# An antibody Fv against a bacterial GFA family protein

The target is a bacterial GFA family protein: MTESESVPISGGCLCGAIRWEADLPPRASVLCHCDTCRRATGAGAVGWLVFDIAVFRFVRGEPQTYHTDTQADRTFCSTCGTPLTYHHSADRPGDMDVTSGSADAPDDRPPTKDIFVEEKLTWTTRAEGPHSRCDTNNTREIAQ

The starting Fv, with each chain numbered sequentially: VH: QVQLQQPGAELVKPGASVKLSCKASGYLSYFDYIHWVKQRPGHGLEWIGEIDPDSGETNYNEKIQKKATLTADKSSSTAFMQLSSLTSEDSAVYYCARTSGPGYLDVWGAGTTVTVSS VL: DILLTQSPAILSVSPGERVSFSCRASQSVSAYLHWYQQRTNGSPRLLIKYATYSESGIPSRFSGSGSGTDFTLSINSVESEDIANYYCQQDVSYPLTFGSGTKLEIK

Co-folded model of the target and the binder:
């Protein structure tokens, strides 16, 4: 791991009751524009760090879980309300999605792709960047 | 769970083109990519390229980019690779595979055996 | 391009023996090194991801170690079903590259 890939990657809720760590960098960093992410967080769009579930853990506290009608688990801090994770055990059993805003160093891994763009609010800005795997030079150009 | 379905074999003549398919059954995430890997008989694995089936964006191994063209049909959950100007060196098994993490290929198709002969 | 050099090309061992597969990268790949098994007439199968993490469903006799440029895949007690080619792969930079492979044979 290089210095730019400082591990474990860490984060937590606003009040400090819940802390998480990941032993490897996320495989993707995305900005989600979907309606359900907006309602779950109250934000106009939500950044997600997608980790291999095997390297992710809560290291302090236990979040509360909301089980969605779409068979996904969304976790949040029951004390301060910070949305923390999304996991869909049937569709994406190997992934644990973590809100980028809960990371201790949220600027280290900016989104490189917008998802559910057809649901994007008209007044929000896309955050597309080059397709990147942390230390990888990507030769593909990314507009905007 | 995602499965990738490929036809088993294609027999083609030198100089022709062939279009290989890779159909995903099950859910692909909007950030999943379909990769293509070539393996000649008795040889190792060679990465051809990747496609984002959501946007259609591609990234090729520049050593073989002029040979292969990757496309995807989002509505049918199918990725395609067209190989052009076939020669005997193109006789190989061609796999499609998916990423579900930082570039490891966790789901593989069974491969399509392409045989170039007259 | 990051070159992955696997050695030896062929490993020949008796059932029950411990075997180790070497993969060296031409430059640091950190922990972004993955191992695959490919049996005759089969597709590659992911064994180890991130150098040391076993994929779900992989027998515990398989393990991986290393970081940076030197990596090892180990089988602590070889079984006949382990006859296969083994490949390492990096995903730090494009193009993605695989090692040349090591064939495991059982005496």
């Amino acid at each position: 791991m290089t210095e730019s890939e400082s591990v474990p990657i860490s984060g937590g809720c606003l009040c400090g009751a819940i802390r998480w760590e990941a032993d490897l960098p996320p495989r993707a960093s995305v900005l989600c524009h979907c309606d359900t992410c907006r309602r779950a967080t109250g934000a106009g769009a939500v950044g997600w760090l997608v980790f291999d579930i095997a390297v992710f853990r809560f290291v302090r506290g236990e979040p509360q879980t909301y089980h969605t009608d779409t068979q996904a688990d969304r976790t949040f801090c029951s004390t301060c309300g910070t949305p923390l994770t999304y996991h869909h055990s049937a569709d994406r059993p190997g992934d644990m999605d973590v809100t980028s805003g809960s990371a201790d160093a949220p600027d280290d891994r900016p989104p490189t792709k917008d998802i559910f763009v057809e649901e994007k609010l008209t007044w929000t800005t896309r955050a597309e960047g080059p397709h990147s795997r942390c230390d990888t030079n990507n030769t593909r150009e990314i507009a905007q | 769970q995602v499965q990738l379905q490929q036809p088993g074999a294609e027999l083609v003549k030198p100089g022709a083109s062939v279009k290989l398919s890779c159909k995903a059954s099950g859910y692909l995430s909007y950030f999943d990519y379909i990769h293509w890997v070539k393996q000649r008989p008795g040889h190792g694995l060679e990465w051809i390229g990747e496609i984002d089936p959501d946007s259609g964006e591609t990234n090729y191994n520049e050593k073989i980019q002029k040979k292969a063209t990757l496309t995807a049909d989002k509505s049918s959950s199918t990725a395609f690779m067209q190989l052009s100007s076939l020669t005997s060196e193109d006789s190989a098994v061609y796999y499609c595979a998916r990423t579900s993490g930082p570039g490891y290929l966790d789901v593989w198709g069974a491969g399509t055996t392409v045989t170039v002969s007259s | 391009d990051i070159l992955l050099t696997q050695s030896p090309a062929i490993l020949s061992v008796s059932p029950g023996e411990r075997v180790s597969f070497s993969c060296r990268a031409s430059q640091s790949v950190s922990a972004y090194l993955h191992w695959y098994q490919q049996r005759t007439n089969g597709s590659p199968r992911l064994l180890i991801k991130y150098a040391t993490y076993s994929e779900s469903g992989i027998p515990s006799r398989f393990s991986g170690s290393g970081s940076g440029t030197d990596f090892t895949l180990s089988i602590n007690s070889v079984e006949s079903e382990d006859i296969a080619n083994y490949y390492c792969q990096q995903d730090v930079s494009y193009p993605l590259t695989f090692g040349s492979g090591t064939k495991l044979e059982i005496k």

All structures and binding effects described here, however plausible, are computed predictions and have not been measured.

## The heavy-chain loops and light-chain CDR-L2

Given heavy-chain Ser29→Arg/Gly103→Arg in round 1, the model expects weaker binding than for the starting design, which remains the reference, the best design so far. Ser29 in CDR-H1 only grazes target Arg92, and Gly103 in CDR-H3 makes no lasting contact. The variant has no reliable pose, but its added positive charge may be unwelcome near the target's arginines.

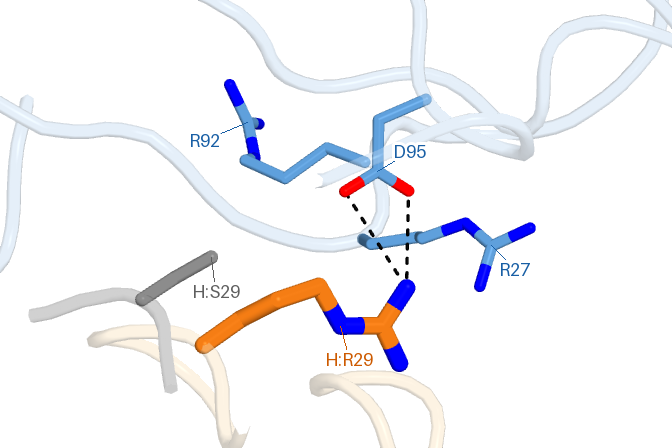
Heavy-chain Ser29→Arg with target Arg27, Arg92 and Asp95; close-ups show old side chains in gray, new ones in orange and target residues in blue. Here and below, any dashes link polar atoms that lie close in one sampled model; the discussion ignores those that don't recur across predictions.

In round 2, the heavy-chain Tyr27→Arg/light-chain Leu96→Phe variant is a weaker predicted binder than the reference. Tyr27 in CDR-H1 rests against target Asp91 and Arg92, whereas arginine finds no steady partner. Light-chain position 96 makes no consistent contact with either side chain. The binder shifts, and losing the tyrosine's flat packing surface is a plausible cause.

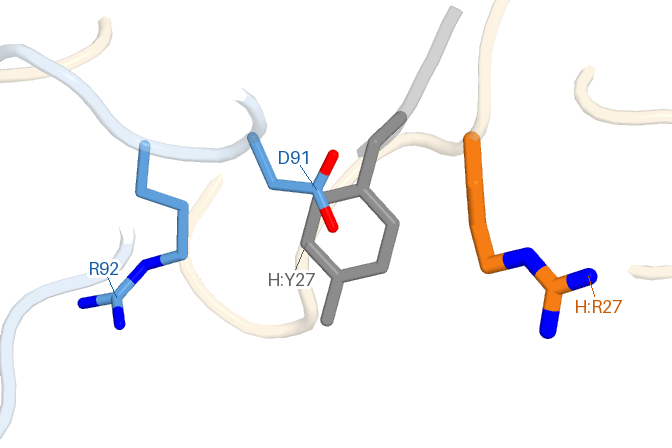
Heavy-chain Tyr27→Arg with target Asp91 and Arg92.

Once heavy-chain Tyr33→Trp/light-chain Tyr50→Gly is introduced in round 3, the binder is expected to grip far more loosely than the reference. Tyr33 only brushes target His131, but Tyr50 in CDR-L2 lies against target Leu24 and Asp52. Glycine removes that side chain altogether, a likely cost, although no dependable pose emerges and the bulkier tryptophan may also matter.

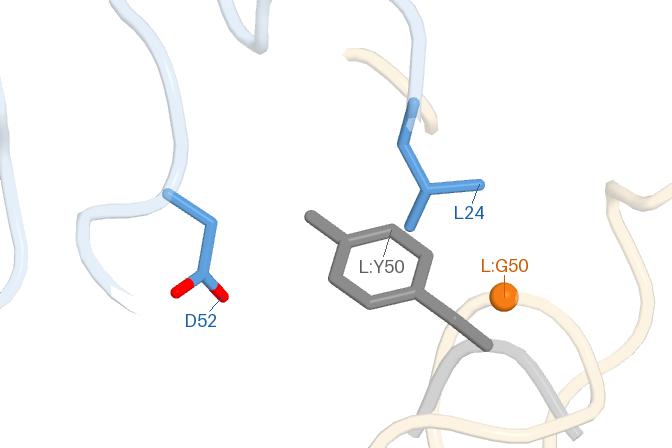
Light-chain Tyr50→Gly with target Leu24 and Asp52.

Assuming the binder acquires light-chain Ala31→Gln/Tyr53→Arg in round 4, the modelled complex is much less stable. In the reference, Ala31 in CDR-L1 just reaches target Leu24, and Tyr53 in CDR-L2 covers target Val55. Polar replacements may suit these hydrophobic neighbors poorly, but the variant cannot be placed with confidence.

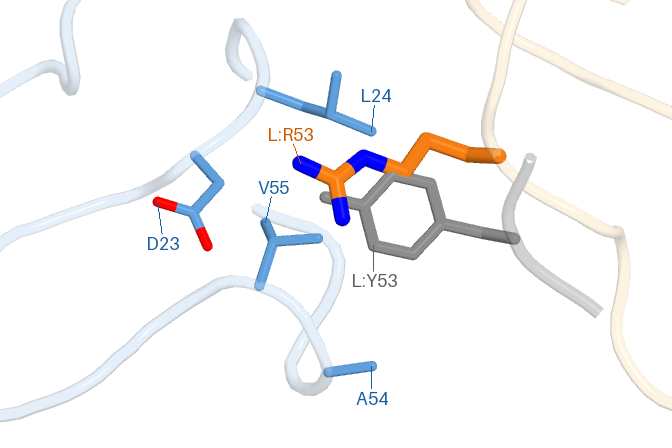
Light-chain Tyr53→Arg with target Asp23, Leu24, Ala54 and Val55.

## The third loops and their neighbors

In this model, round 5's heavy-chain Pro102→Tyr/light-chain Asp91→Glu appears to leave the binder better at binding, and the variant becomes the reference. Pro102 in CDR-H3 leans on target Arg27, whereas Tyr102 forms a main-chain hydrogen bond with it. Proline lacks an amide hydrogen, so replacing it may free the loop to pair with this target strand.

Nearby, heavy-chain Tyr104 gains packing and a hydrogen bond with target Arg27, and heavy-chain Ser100 bonds to target Asp95. In CDR-L3, the longer Glu91 just reaches target Arg140, where aspartate had no steady contact. The two mutations' contributions cannot be separated.

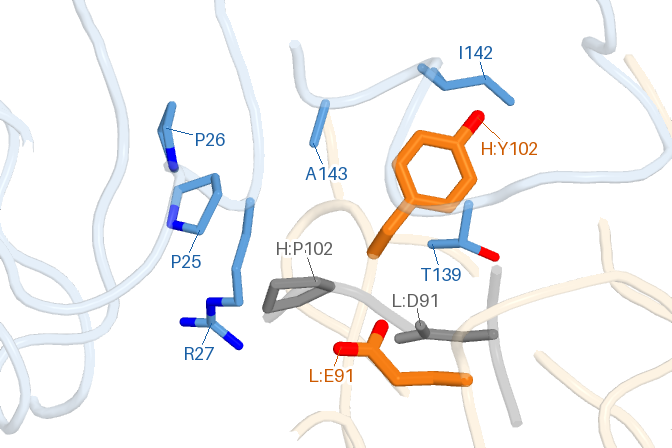
Heavy-chain Pro102→Tyr/light-chain Asp91→Glu with target Pro25, Pro26, Arg27, Thr139 and Ile142.

Carrying heavy-chain Asp54→Ser/light-chain Ser93→Arg in round 6, the modelled complex appears about as stable as the reference, which is retained. In CDR-H2, Asp54's salt bridge to target Lys113 gives way to a serine hydrogen bond, suggesting that a small polar group can stand in for the charge. Ser93 in CDR-L3 skims target Asn138, and arginine there engages nothing consistently.

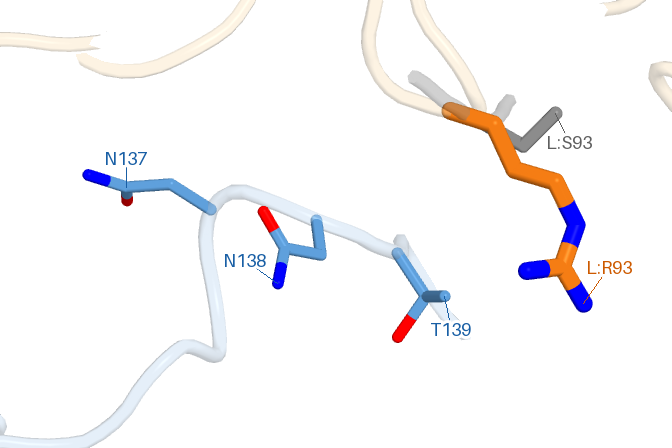
Light-chain Ser93→Arg with target Asn137, Asn138 and Thr139.

Given heavy-chain Asn59→Phe/light-chain Tyr32→Asp in round 7, the model expects greatly diminished binding. Tyr32 in CDR-L1 lightly touches target Leu24 and Pro25, whereas aspartate forms a salt bridge with target Arg109 in a shifted pose. Phe59 in CDR-H2 grazes target Thr136, where asparagine had no stable partner. Meanwhile, heavy-chain Tyr30 loses its hydrogen bond to target Glu118, and heavy-chain Asp54 its salt bridge to target Lys113. The new ion pair apparently does not repay that disruption.

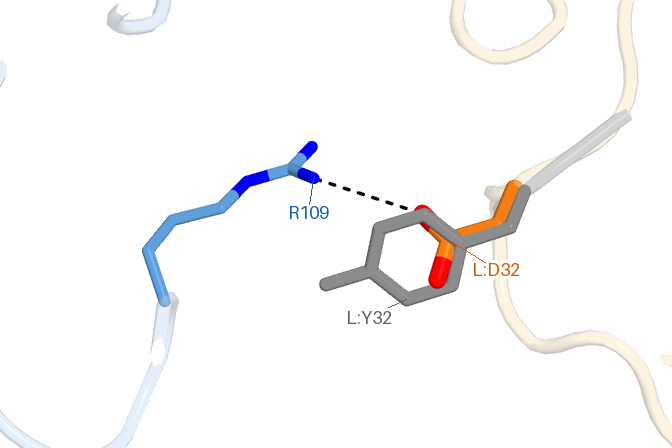
Light-chain Tyr32→Asp with target Arg109, the old binder laid onto the new pose.

## The aromatic contacts and the Lys113 region

In round 8, the heavy-chain Tyr27→Gln/light-chain Tyr50→Val variant is a far weaker predicted binder than the reference. It gives up the ring lying on target Asp91 and Arg92, along with the one spanning target Leu24, Asp52 and Val55. No trustworthy pose results, but neither replacement offers a comparably broad surface.

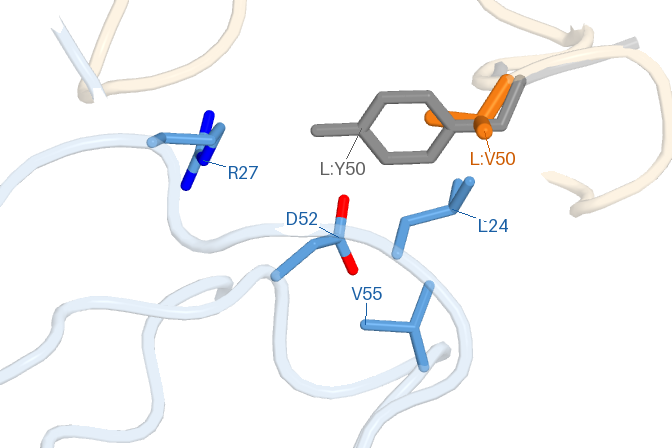
Light-chain Tyr50→Val with target Leu24, Arg27, Asp52 and Val55, the variant laid onto the earlier design's pose.

Once heavy-chain Tyr30→Ile/Asp52→Ala is introduced in round 9, the binder is predicted to hold on much more loosely. Tyr30 in CDR-H1 packs against target Ile115 and Phe116, hydrogen-bonds to Glu118 and makes a backbone hydrogen bond to Lys113. Heavy-chain Asp52 in CDR-H2 forms a salt bridge with that same lysine. The variant's pose is uncertain, but isoleucine lacks the ring and hydroxyl, and alanine lacks the charge.

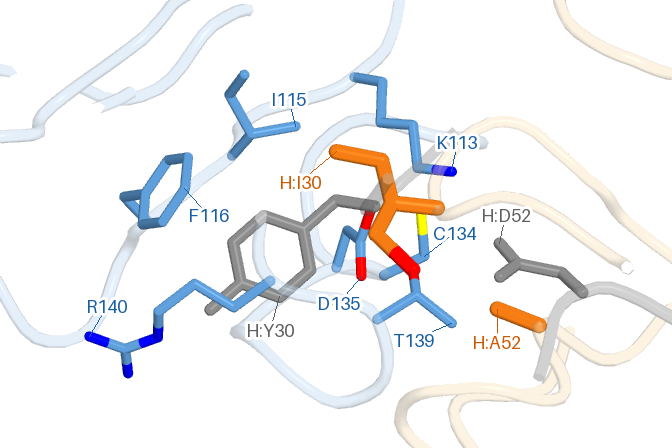
Heavy-chain Tyr30→Ile/Asp52→Ala with target residues including Lys113, Ile115 and Phe116.

Assuming the binder acquires heavy-chain Tyr30→Glu/Ser100→Pro in round 10, the computed complex is far less stable. Glu30 keeps none of the tyrosine's contacts, perhaps because a carboxylate suits neither the hydrophobic patch nor target Glu118. Pro100 in CDR-H3 makes a backbone hydrogen bond to target Arg27 but gives up serine's bond to target Asp95. The binder moves, and heavy-chain Asp54 loses its salt bridge to target Lys113.

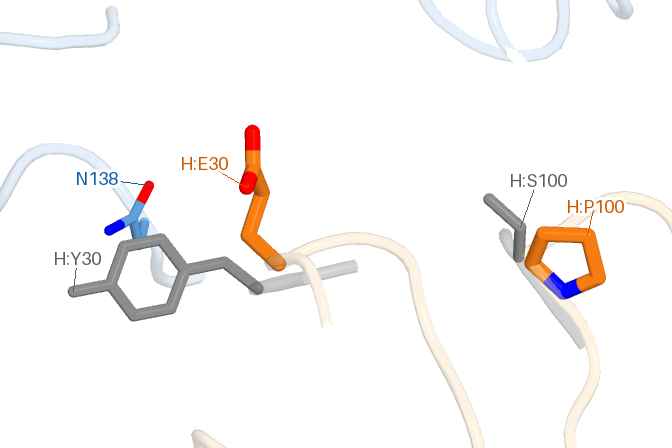
Heavy-chain Tyr30→Glu/Ser100→Pro with target Asn138, the old binder laid onto the new pose.

In this model, round 11's heavy-chain Asp54→Gln/Gly103→His appears to leave the binder much worse at binding. Glutamine removes a charge that pairs with target Lys113, but serine did so in round 6 without evident harm. Gly103 has no steady target contact, yet both variants that enlarge it fare poorly, so CDR-H3 may need its small size or flexibility. Without a credible pose, this remains conjecture.

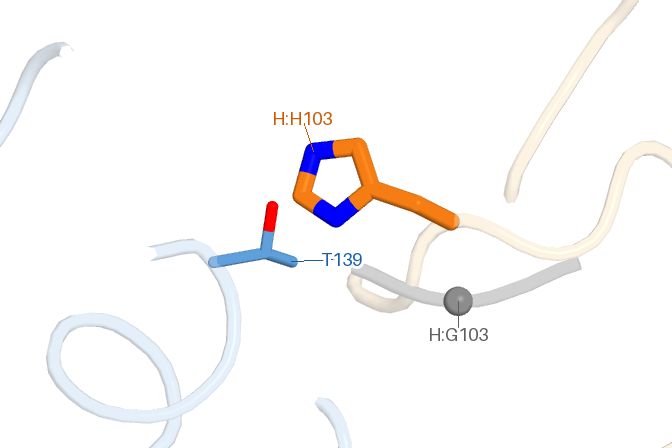
Heavy-chain Gly103→His with target Thr139, the variant laid onto the earlier design's pose.

## Around target Arg27 and Ala28

Carrying heavy-chain Ser100→Lys/Tyr102→Gln in round 12, the modelled complex appears less stable than the reference. Lys100 turns serine's hydrogen bond with target Asp95 into a salt bridge, but also brings positive charge close to target Arg27. Gln102 keeps the main-chain bond to Arg27 and adds contacts with target Thr139 and Arg140, while heavy-chain Tyr104 stops packing against target Asp52. Repulsion and lost packing may outweigh the additions.

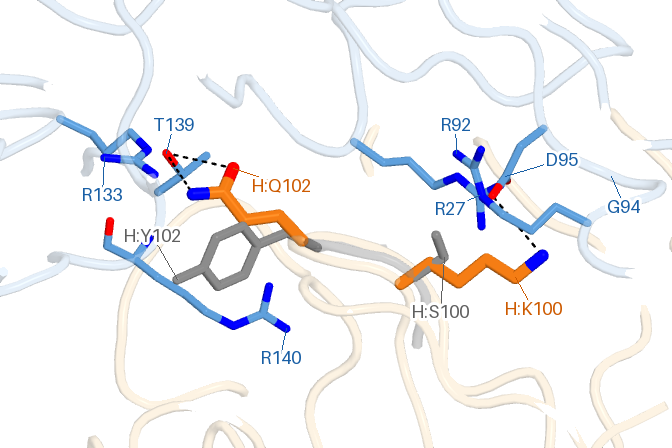
Heavy-chain Ser100→Lys/Tyr102→Gln with target Arg27, Arg92, Asp95, Thr139 and Arg140.

Given heavy-chain Phe31→Ile/Ser100→Trp in round 13, the model expects sharply diminished binding. Phe31 in CDR-H1 sits against target Ala28, Val30, Val50 and Arg92, of which isoleucine reaches only Ala28 and Val50. Trp100 replaces serine's hydrogen bond to target Asp95 with packing across Arg27 and the Arg92–Asp95 stretch. However, heavy-chain Tyr102 loses its main-chain pairing with Arg27, and heavy-chain Tyr30 its bond to target Glu118. The added bulk may disturb the neighboring fit.

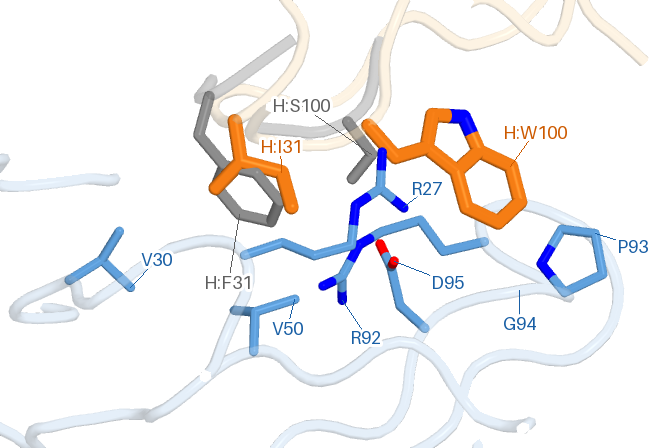
Heavy-chain Phe31→Ile/Ser100→Trp with target Arg27, Val30, Val50, Arg92 and Asp95.

In round 14, the heavy-chain Phe31→Thr/light-chain Tyr50→Val variant is a much weaker predicted binder than the reference. Of phenylalanine's partners, Thr31 retains only target Ala28, while Val50 loses the tyrosine's hold on target Leu24, Asp52 and Val55. The pose changes, and hydrogen bonds to target Glu118 and Asp95 disappear. These short, branched side chains probably cannot span the surfaces the rings cover.

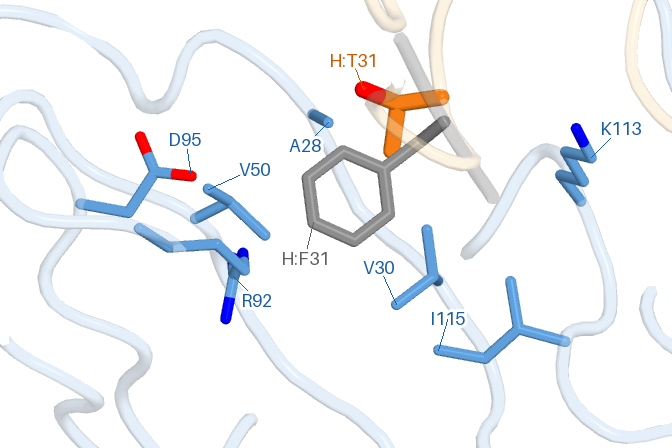
Heavy-chain Phe31→Thr with target residues including Ala28, Val30, Val50 and Arg92.

## The light chain beside target Asn138 and Arg140

Once light-chain Tyr32→Phe/Val92→Asn is introduced in round 15, the binder is expected to grip more tightly, and the variant becomes the reference. Tyr32 makes only glancing contact with target Leu24 and Pro25, whereas Phe32 packs against Pro25 and Arg140. Removing the hydroxyl may let the ring settle closer. In CDR-L3, Val92's faint contact with target Thr139 and Arg140 gives way to a main-chain hydrogen bond between Asn92 and Arg140. Since that bond does not use the side chain, asparagine may act through the loop's shape. Either mutation, or both, could account for the gain.

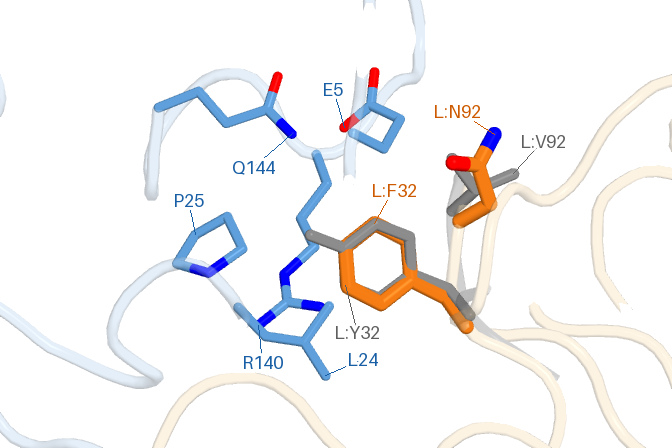
Light-chain Tyr32→Phe/Val92→Asn with target Leu24, Pro25 and Arg140.

Assuming the binder acquires heavy-chain Asp52→Gly/light-chain Tyr94→Asp in round 16, the predicted complex is far less stable. Glycine cannot maintain the salt bridge to target Lys113, echoing the alanine of round 9. Tyr94 in CDR-L3 pairs with target Asn138 through the main chain, which aspartate could do in principle. The variant has no reliable pose to show whether that bond survives.

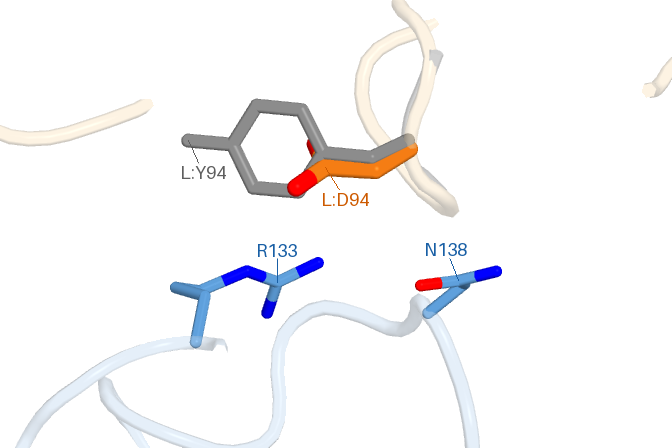
Light-chain Tyr94→Asp with target Arg133 and Asn138, the variant laid onto the earlier design's pose.

## What the target wants from a binder

The best design comes from round 15 and carries heavy-chain Pro102→Tyr with light-chain Tyr32→Phe/Asp91→Glu/Val92→Asn. It is predicted to bind far better than the starting Fv, with moderate confidence in the modelled interface.

Its sequences are: VH: QVQLQQPGAELVKPGASVKLSCKASGYLSYFDYIHWVKQRPGHGLEWIGEIDPDSGETNYNEKIQKKATLTADKSSSTAFMQLSSLTSEDSAVYYCARTSGYGYLDVWGAGTTVTVSS VL: DILLTQSPAILSVSPGERVSFSCRASQSVSAFLHWYQQRTNGSPRLLIKYATYSESGIPSRFSGSGSGTDFTLSINSVESEDIANYYCQQENSYPLTFGSGTKLEIK

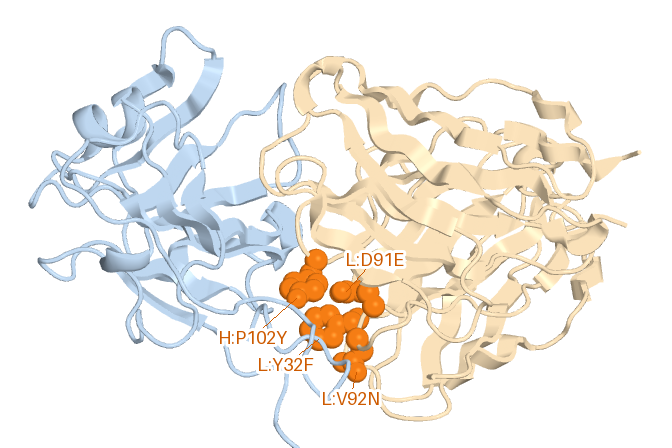
The whole final complex, with the target in pale blue, the binder in pale orange and side chains that differ from the start as orange spheres.

Because every round changes two residues, preferences at single positions are inferences. The predictions favor broad aromatic side chains across the interface. Heavy-chain Tyr27 covers target Asp91 and Arg92, Tyr30 covers Ile115 and Phe116, and Phe31 covers Ala28, Val50 and Arg92. Light-chain Phe32 meets target Pro25 and Arg140, Tyr50 meets Leu24 and Asp52, and Tyr53 meets Ala54 and Val55.

They also favor main-chain pairing, from heavy-chain Tyr102 to target Arg27 and from light-chain Asn92 and Tyr94 to target Arg140 and Asn138. In the final model, heavy-chain Tyr102 also packs against target Arg133, Arg140 and Ile142, while heavy-chain Tyr104 links target Arg27 and Asp52.

The favored salt bridges join heavy-chain Asp52 to target Lys113, light-chain Glu91 to target Arg140, and light-chain Lys49 to target Asp52. Heavy-chain position 54 appears to accept aspartate or serine, while positions 100 and 103 do best with their small serine and glycine.

The predictions argue against replacing the contact rings with small or charged residues, removing the acid at heavy-chain position 52, placing positive charge beside target Arg27, or gaining a new contact at the expense of the established pose.